Scientist: Our target is a bacterial HU family DNA-binding protein. The site spans its helices, strands and connecting loops, and the binder is a 68-residue minibinder with three helices.

Target sequence: MTQQQLIERLAERTQTTKAEAKRNLEALTAIIAEALQNGERIQLPHLGSFEVQESAPRTGRNPRTGEPLQIAAKKKIRFKAGSELAGNVSKK

Starting binder: SRNAEAMANFERMLEEADTEDVEEIKRETEEAIKIGEAHADESVYGLIGVAFGQRFVALIDKVLAKMQ

Structure prediction before any mutation:
Amino acid sequence: MTQQQLIERLAERTQTTKAEAKRNLEALTAIIAEALQNGERIQLPHLGSFEVQESAPRTGRNPRTGEPLQIAAKKKIRFKAGSELAGNVSKK
Amino acid sequence: SRNAEAMANFERMLEEADTEDVEEIKRETEEAIKIGEAHADESVYGLIGVAFGQRFVALIDKVLAKMQ
């Protein structure tokens, strides 16, 4: 399914123009991206959830050589399959 | 705009991550697209999932190309 087809379907279901649907989709996408950057967990009904694991910077060791290894802070994004698989969406 | 700034900041975050982590995020996002497509006729959330996922994969592909 193309982005244009998605915009058309979204406009129909929300009873908006294609331009309004496109702007709303762009805003929603940016909101999700911003939340993930901030370490927030995002739940999407029927799809699942994205969550972020964050680690602090620290000094570790290379297990093969024993040399000090600088471990930078990083974010790891994880997706967990939808609540339909786990039944969570059916619970209100 | 705030939307463009948010997407640019997210792109930078991905560029600083390990390539293996970025590839894993891509695979997870592609799975979300498949789930969204299965629900697109039933739920606006299906449409949202596909739309978000396609934009996110496009960004990830852009980042991976820079890493090579």

Colleague: Every structure we discuss, like every gain, loss or tie in binding, is a computed estimate rather than a measurement.

Scientist: Each round changes the best design so far. Does L47P, in binder helix 3, cost us any binding?

Colleague: Yes, predicted binding drops. Leucine rests against target R9 and R13, while the proline variant has no reliably placed complex. Proline probably disrupts the helix.

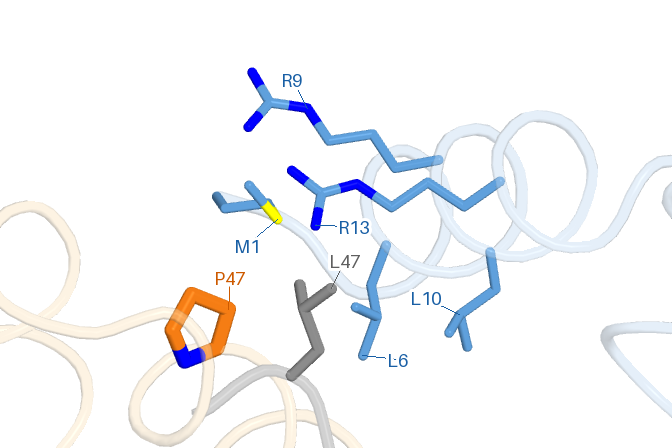
L47P near target L6, R9 and R13, with the old side chain gray, the new one orange and target residues blue. Here and below, any dashes link polar atoms that lie close in one sampled model; the text goes by what most predictions agree on, which may be fewer bonds.

Scientist: Does F56A, also in helix 3, outperform the starting design?

Colleague: No, they are predicted to perform alike. Phenylalanine only grazes target L36 and alanine makes no lasting contact, so there seems little to lose.

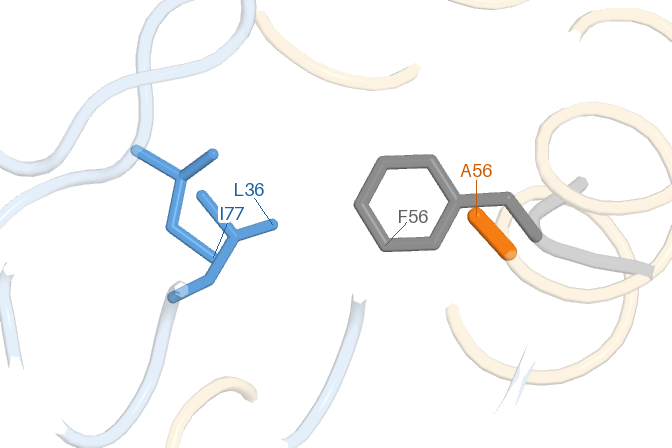
F56A beside target L36 and I77.

Scientist: Is E42F, in helix 2, predicted to strengthen or weaken binding?

Colleague: Neither; it stays about the same. Both side chains merely brush target R13, suggesting that neither charge nor ring contributes much.

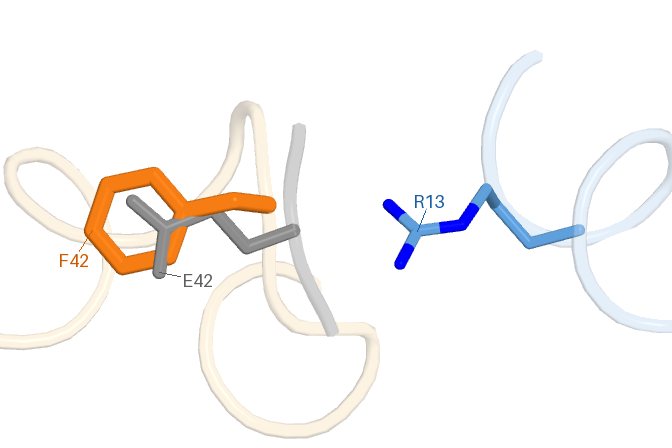
E42F beside target R13.

Scientist: Does N3D, in helix 1, cost us anything?

Colleague: No, predicted binding holds. Aspartate is similar in size to asparagine and lies against target A30 just as it does.

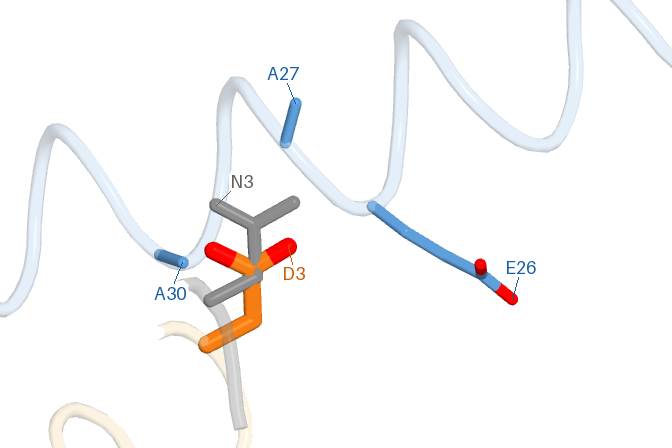
N3D near target E26, A27 and A30.

Scientist: Does A32G, in helix 2, outperform the starting design?

Colleague: Yes, it is predicted to bind better, and it carries forward. Alanine presses on target F79, whereas glycine only skims target H46, L47, F79 and A81. Binder I35 and G36 gain contacts with target H46, the latter a hydrogen bond between backbones, and binder E28 moves its hydrogen bond from the backbone of target F79 to that of A81. Removing the methyl may let the helix settle more favorably.

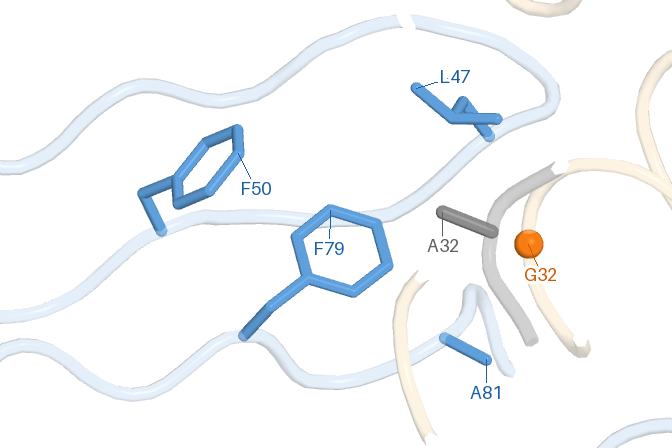
A32G near target L47, F79 and A81.

Scientist: Is G32S+I48M, in helices 2 and 3, predicted to strengthen or weaken binding?

Colleague: To weaken it. Serine restores packing against target F79, and methionine adds target L28 to isoleucine's contact with L10. However, binder E28 loses its bond to target A81, and binder I35 leaves target H46 and G82. A side chain at position 32 may undo the fit, though the two substitutions aren't separated here.

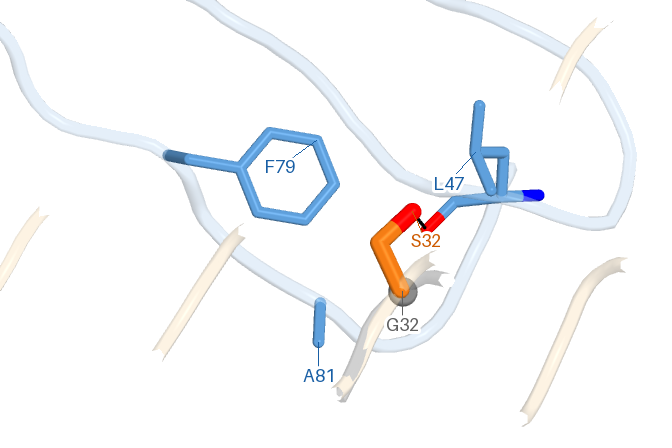
G32S near target L47, F79 and A81.

Scientist: Is there a cost to E42D+Y45F, in helices 2 and 3?

Colleague: No, modelled binding holds. The shorter acid still just brushes target R13, and phenylalanine meets target P45 as tyrosine does, so the hydroxyl appears dispensable.

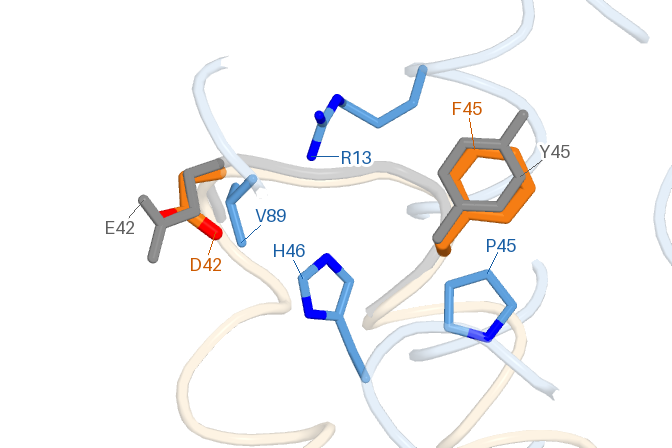
E42D+Y45F near target R13, P45 and H46.

Scientist: Does F10Y, in helix 1, outperform the best design so far?

Colleague: No, it is predicted to underperform by a wide margin. Phenylalanine nestles among target A33, L36, Q37 and I77. Tyrosine yields no dependable binding arrangement, perhaps because this largely nonpolar pocket cannot accommodate a hydroxyl.

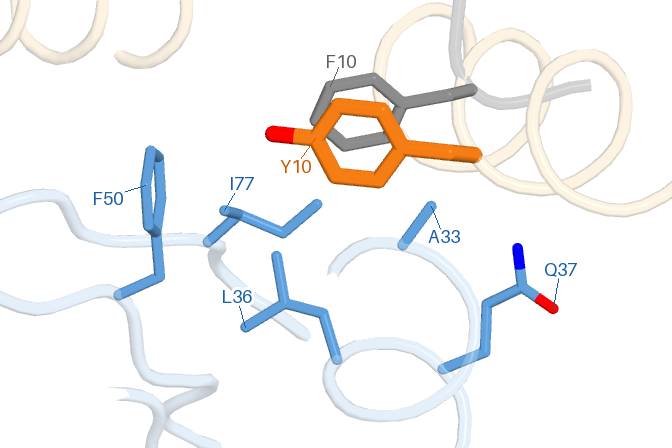
F10Y among target A33, L36, Q37 and I77.

Scientist: Is L47F expected to strengthen or weaken binding?

Colleague: To weaken it. Leucine now contacts target L6, R9 and L10; phenylalanine gives up L10 while reaching M1 and R13. Binder E28 and G36 lose their hydrogen bonds to target A81 and H46, so the bulkier ring may shift the binder.

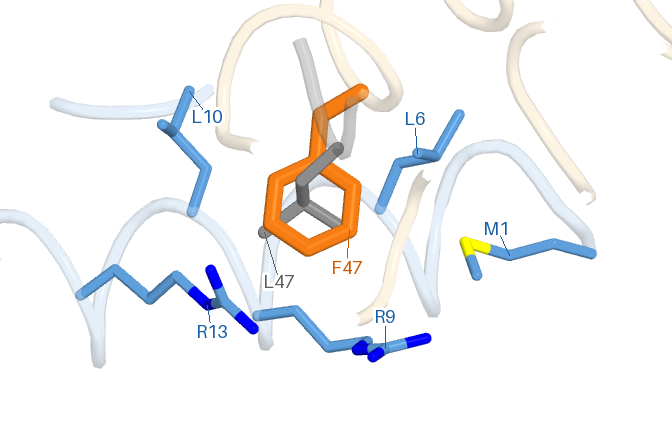
L47F among target M1, L6, R9, L10 and R13.

Scientist: Does A17M, in the loop after helix 1, cost us any binding?

Colleague: No, it brings a large predicted gain and joins A32G in the best design so far. Alanine has no persistent contact, while methionine lies against target K76 and I77, and binder M13 picks up target K75. The long, flexible side chain plausibly extends the hydrophobic packing along this strand.

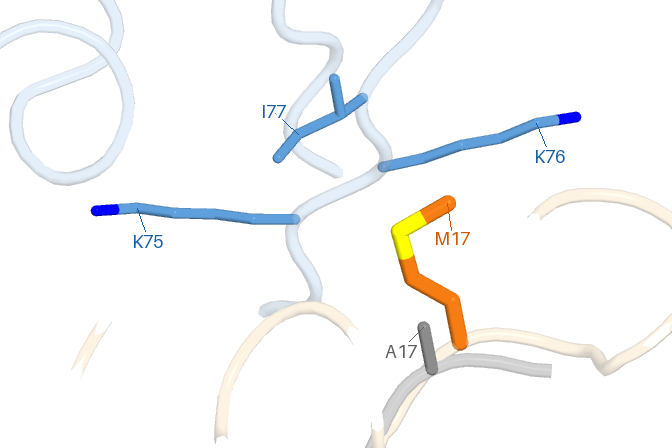
A17M beside target K75, K76 and I77.

Scientist: Does I25F+Q54E, in helices 2 and 3, outperform that design?

Colleague: No, it underperforms in the predictions. Position 25 expands from target I77 alone to F50, R78 and F79 as well. Glutamate keeps a hydrogen bond to target Q3 but loses glutamine's bond to the target M1 backbone, probably because it lacks an amide donor. Either crowding or that lost bond could be responsible.

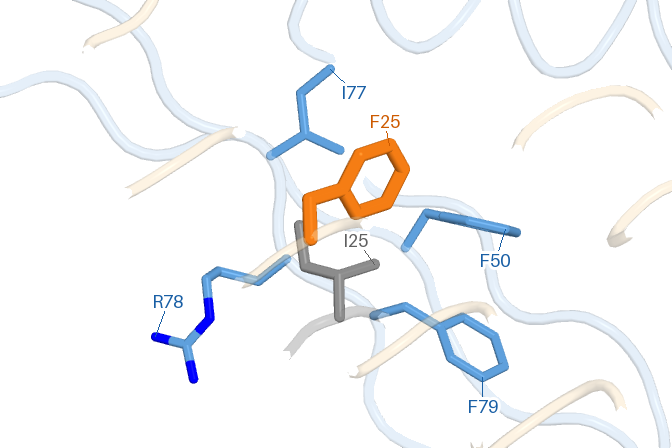
I25F among target F50, I77, R78 and F79.

Scientist: Is R55F, in helix 3, predicted to strengthen or weaken binding?

Colleague: To weaken it greatly. Arginine hydrogen-bonds to target Q3 and leans on Q3 and L25, whereas phenylalanine meets only target T29. Binder A51 and Q54 also lose their bonds to target Q3, suggesting that arginine supports a whole polar network.

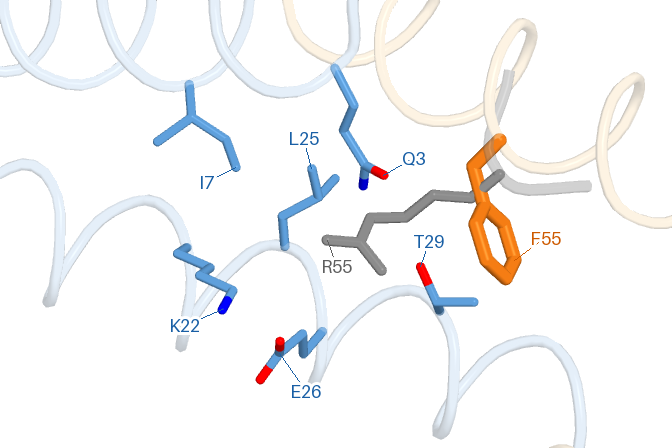
R55F near target Q3, L25 and T29.

Scientist: Does Q54T+F56S cost us anything?

Colleague: Yes, a great deal of predicted binding. Glutamine bonds to target M1 and Q3, and phenylalanine in this design rests on target F50. Neither smaller replacement holds a contact. The earlier tolerance of F56A points toward position 54, but that comes from a different background, so the blame remains uncertain.

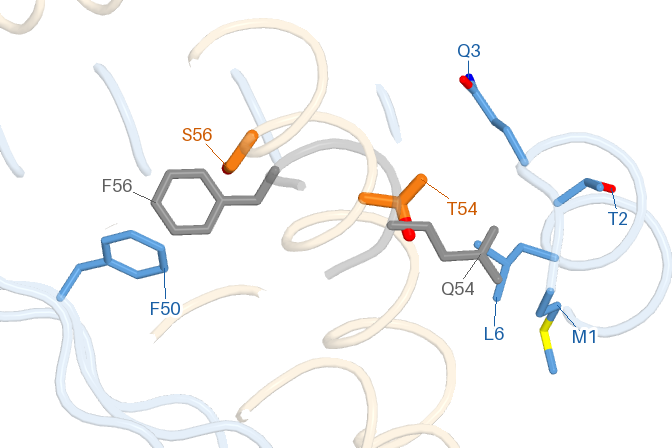
Q54T+F56S near target M1, Q3 and F50.

Scientist: Does G46A, in helix 3, outperform the best design so far?

Colleague: No, their computed binding is alike. Alanine turns glycine's glancing touch on target H46 into packing, and binder S43 gains a hydrogen bond there. Binder I35 loses its contact with that histidine, so the changes may offset each other.

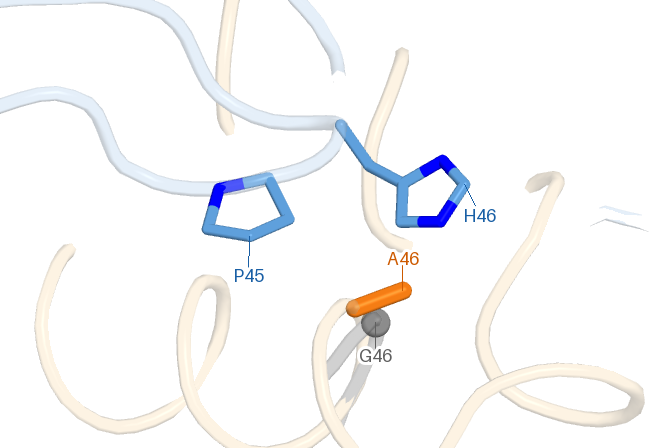
G46A beside target P45 and H46.

Scientist: Is F52I, in the same helix, predicted to strengthen or weaken binding?

Colleague: Neither; it stays about level. Phenylalanine reaches target T29, I32, L44, L47 and F50, while isoleucine meets L28 and T29. Binder R55 and F56 also settle against target T29, possibly compensating for the smaller side chain.

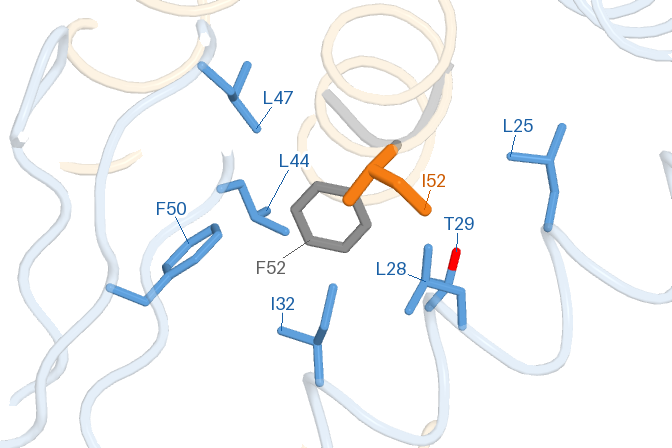
F52I among target L28, T29, I32 and F50.

Scientist: Does R55Y cost us any binding?

Colleague: Yes, the predicted loss is large. Tyrosine still lies against target Q3, but the hydrogen bonds to it from binder positions 51, 54 and 55 all disappear. A ring apparently cannot replace arginine even when it carries a hydroxyl.

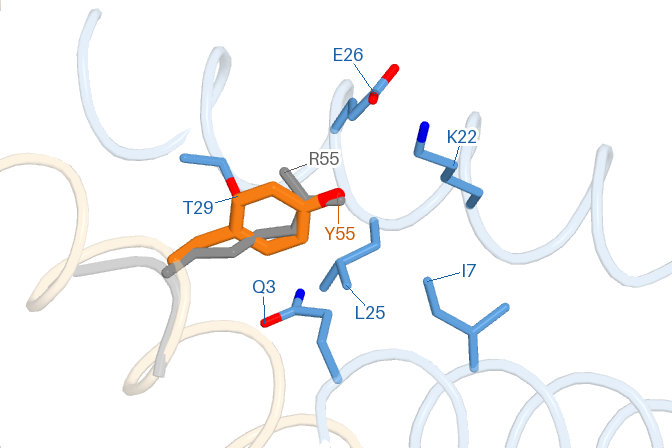
R55Y near target Q3, L25 and T29.

Scientist: Does G46A+F52I outperform the best design so far?

Colleague: Yes, it is predicted to bind better, and both substitutions are kept. Alanine again sits against target H46, binder S43 bonds to that histidine, and binder E31 reaches target A81. Isoleucine trades phenylalanine's broad contacts for target L28 and I32. Each substitution is neutral alone, and the contacts don't clearly explain why the pair helps.

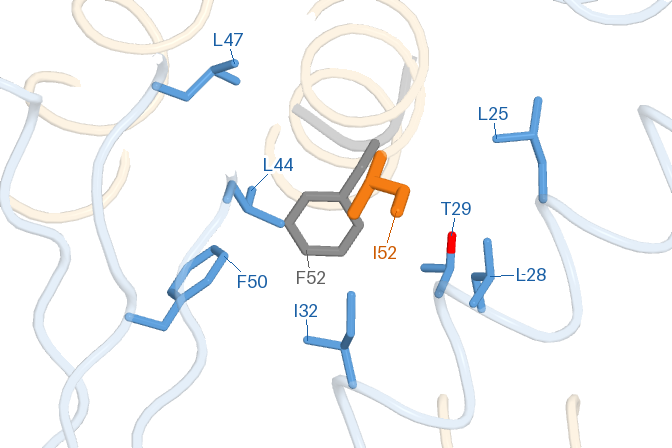
F52I near target L28, I32, L44 and F50.

Scientist: Which design is best overall?

Colleague: The one carrying A17M+A32G+G46A+F52I, which is predicted to bind far better than the start, with a confidently modelled interface.

Its sequence: SRNAEAMANFERMLEEMDTEDVEEIKRETEEGIKIGEAHADESVYALIGVAIGQRFVALIDKVLAKMQ

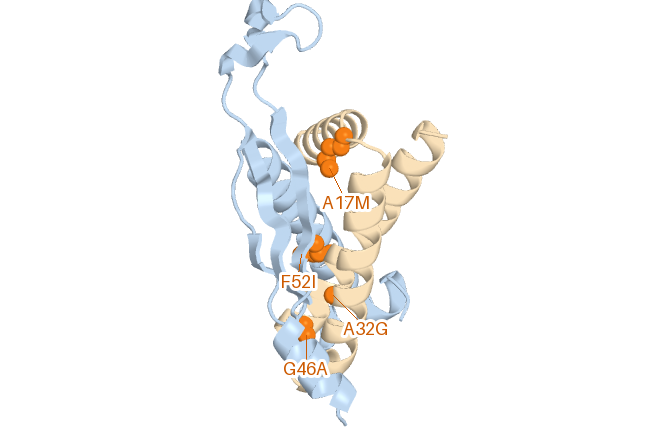
The whole final complex, with the target pale blue, the binder pale orange and side chains that differ from the start as orange spheres.

Scientist: So what does this target want from a binder?

Colleague: The predictions favor nonpolar side chains fitted to two surfaces. Binder F10, M13, M17 and I25 gather around target I77, with methionine at 17 giving the clearest single gain. Binder L47, I48, V50, A51 and I52 cover the target's helices. They also favor glycine at binder position 32, facing target F79, and alanine at 46 when paired with isoleucine at 52. For polar contacts, they favor keeping binder Q54 and R55 hydrogen-bonded to target Q3.

Binder positions 3, 42 and 45 tolerate the substitutions tried. The predictions argue against tyrosine at 10, proline or phenylalanine at 47, and aromatic rings at 55, as well as the pairs that put serine at 32 or replace Q54. A larger side chain can reach more of the target and still lower predicted binding, so the hydrogen bonds elsewhere in the interface deserve as much attention as the new contacts.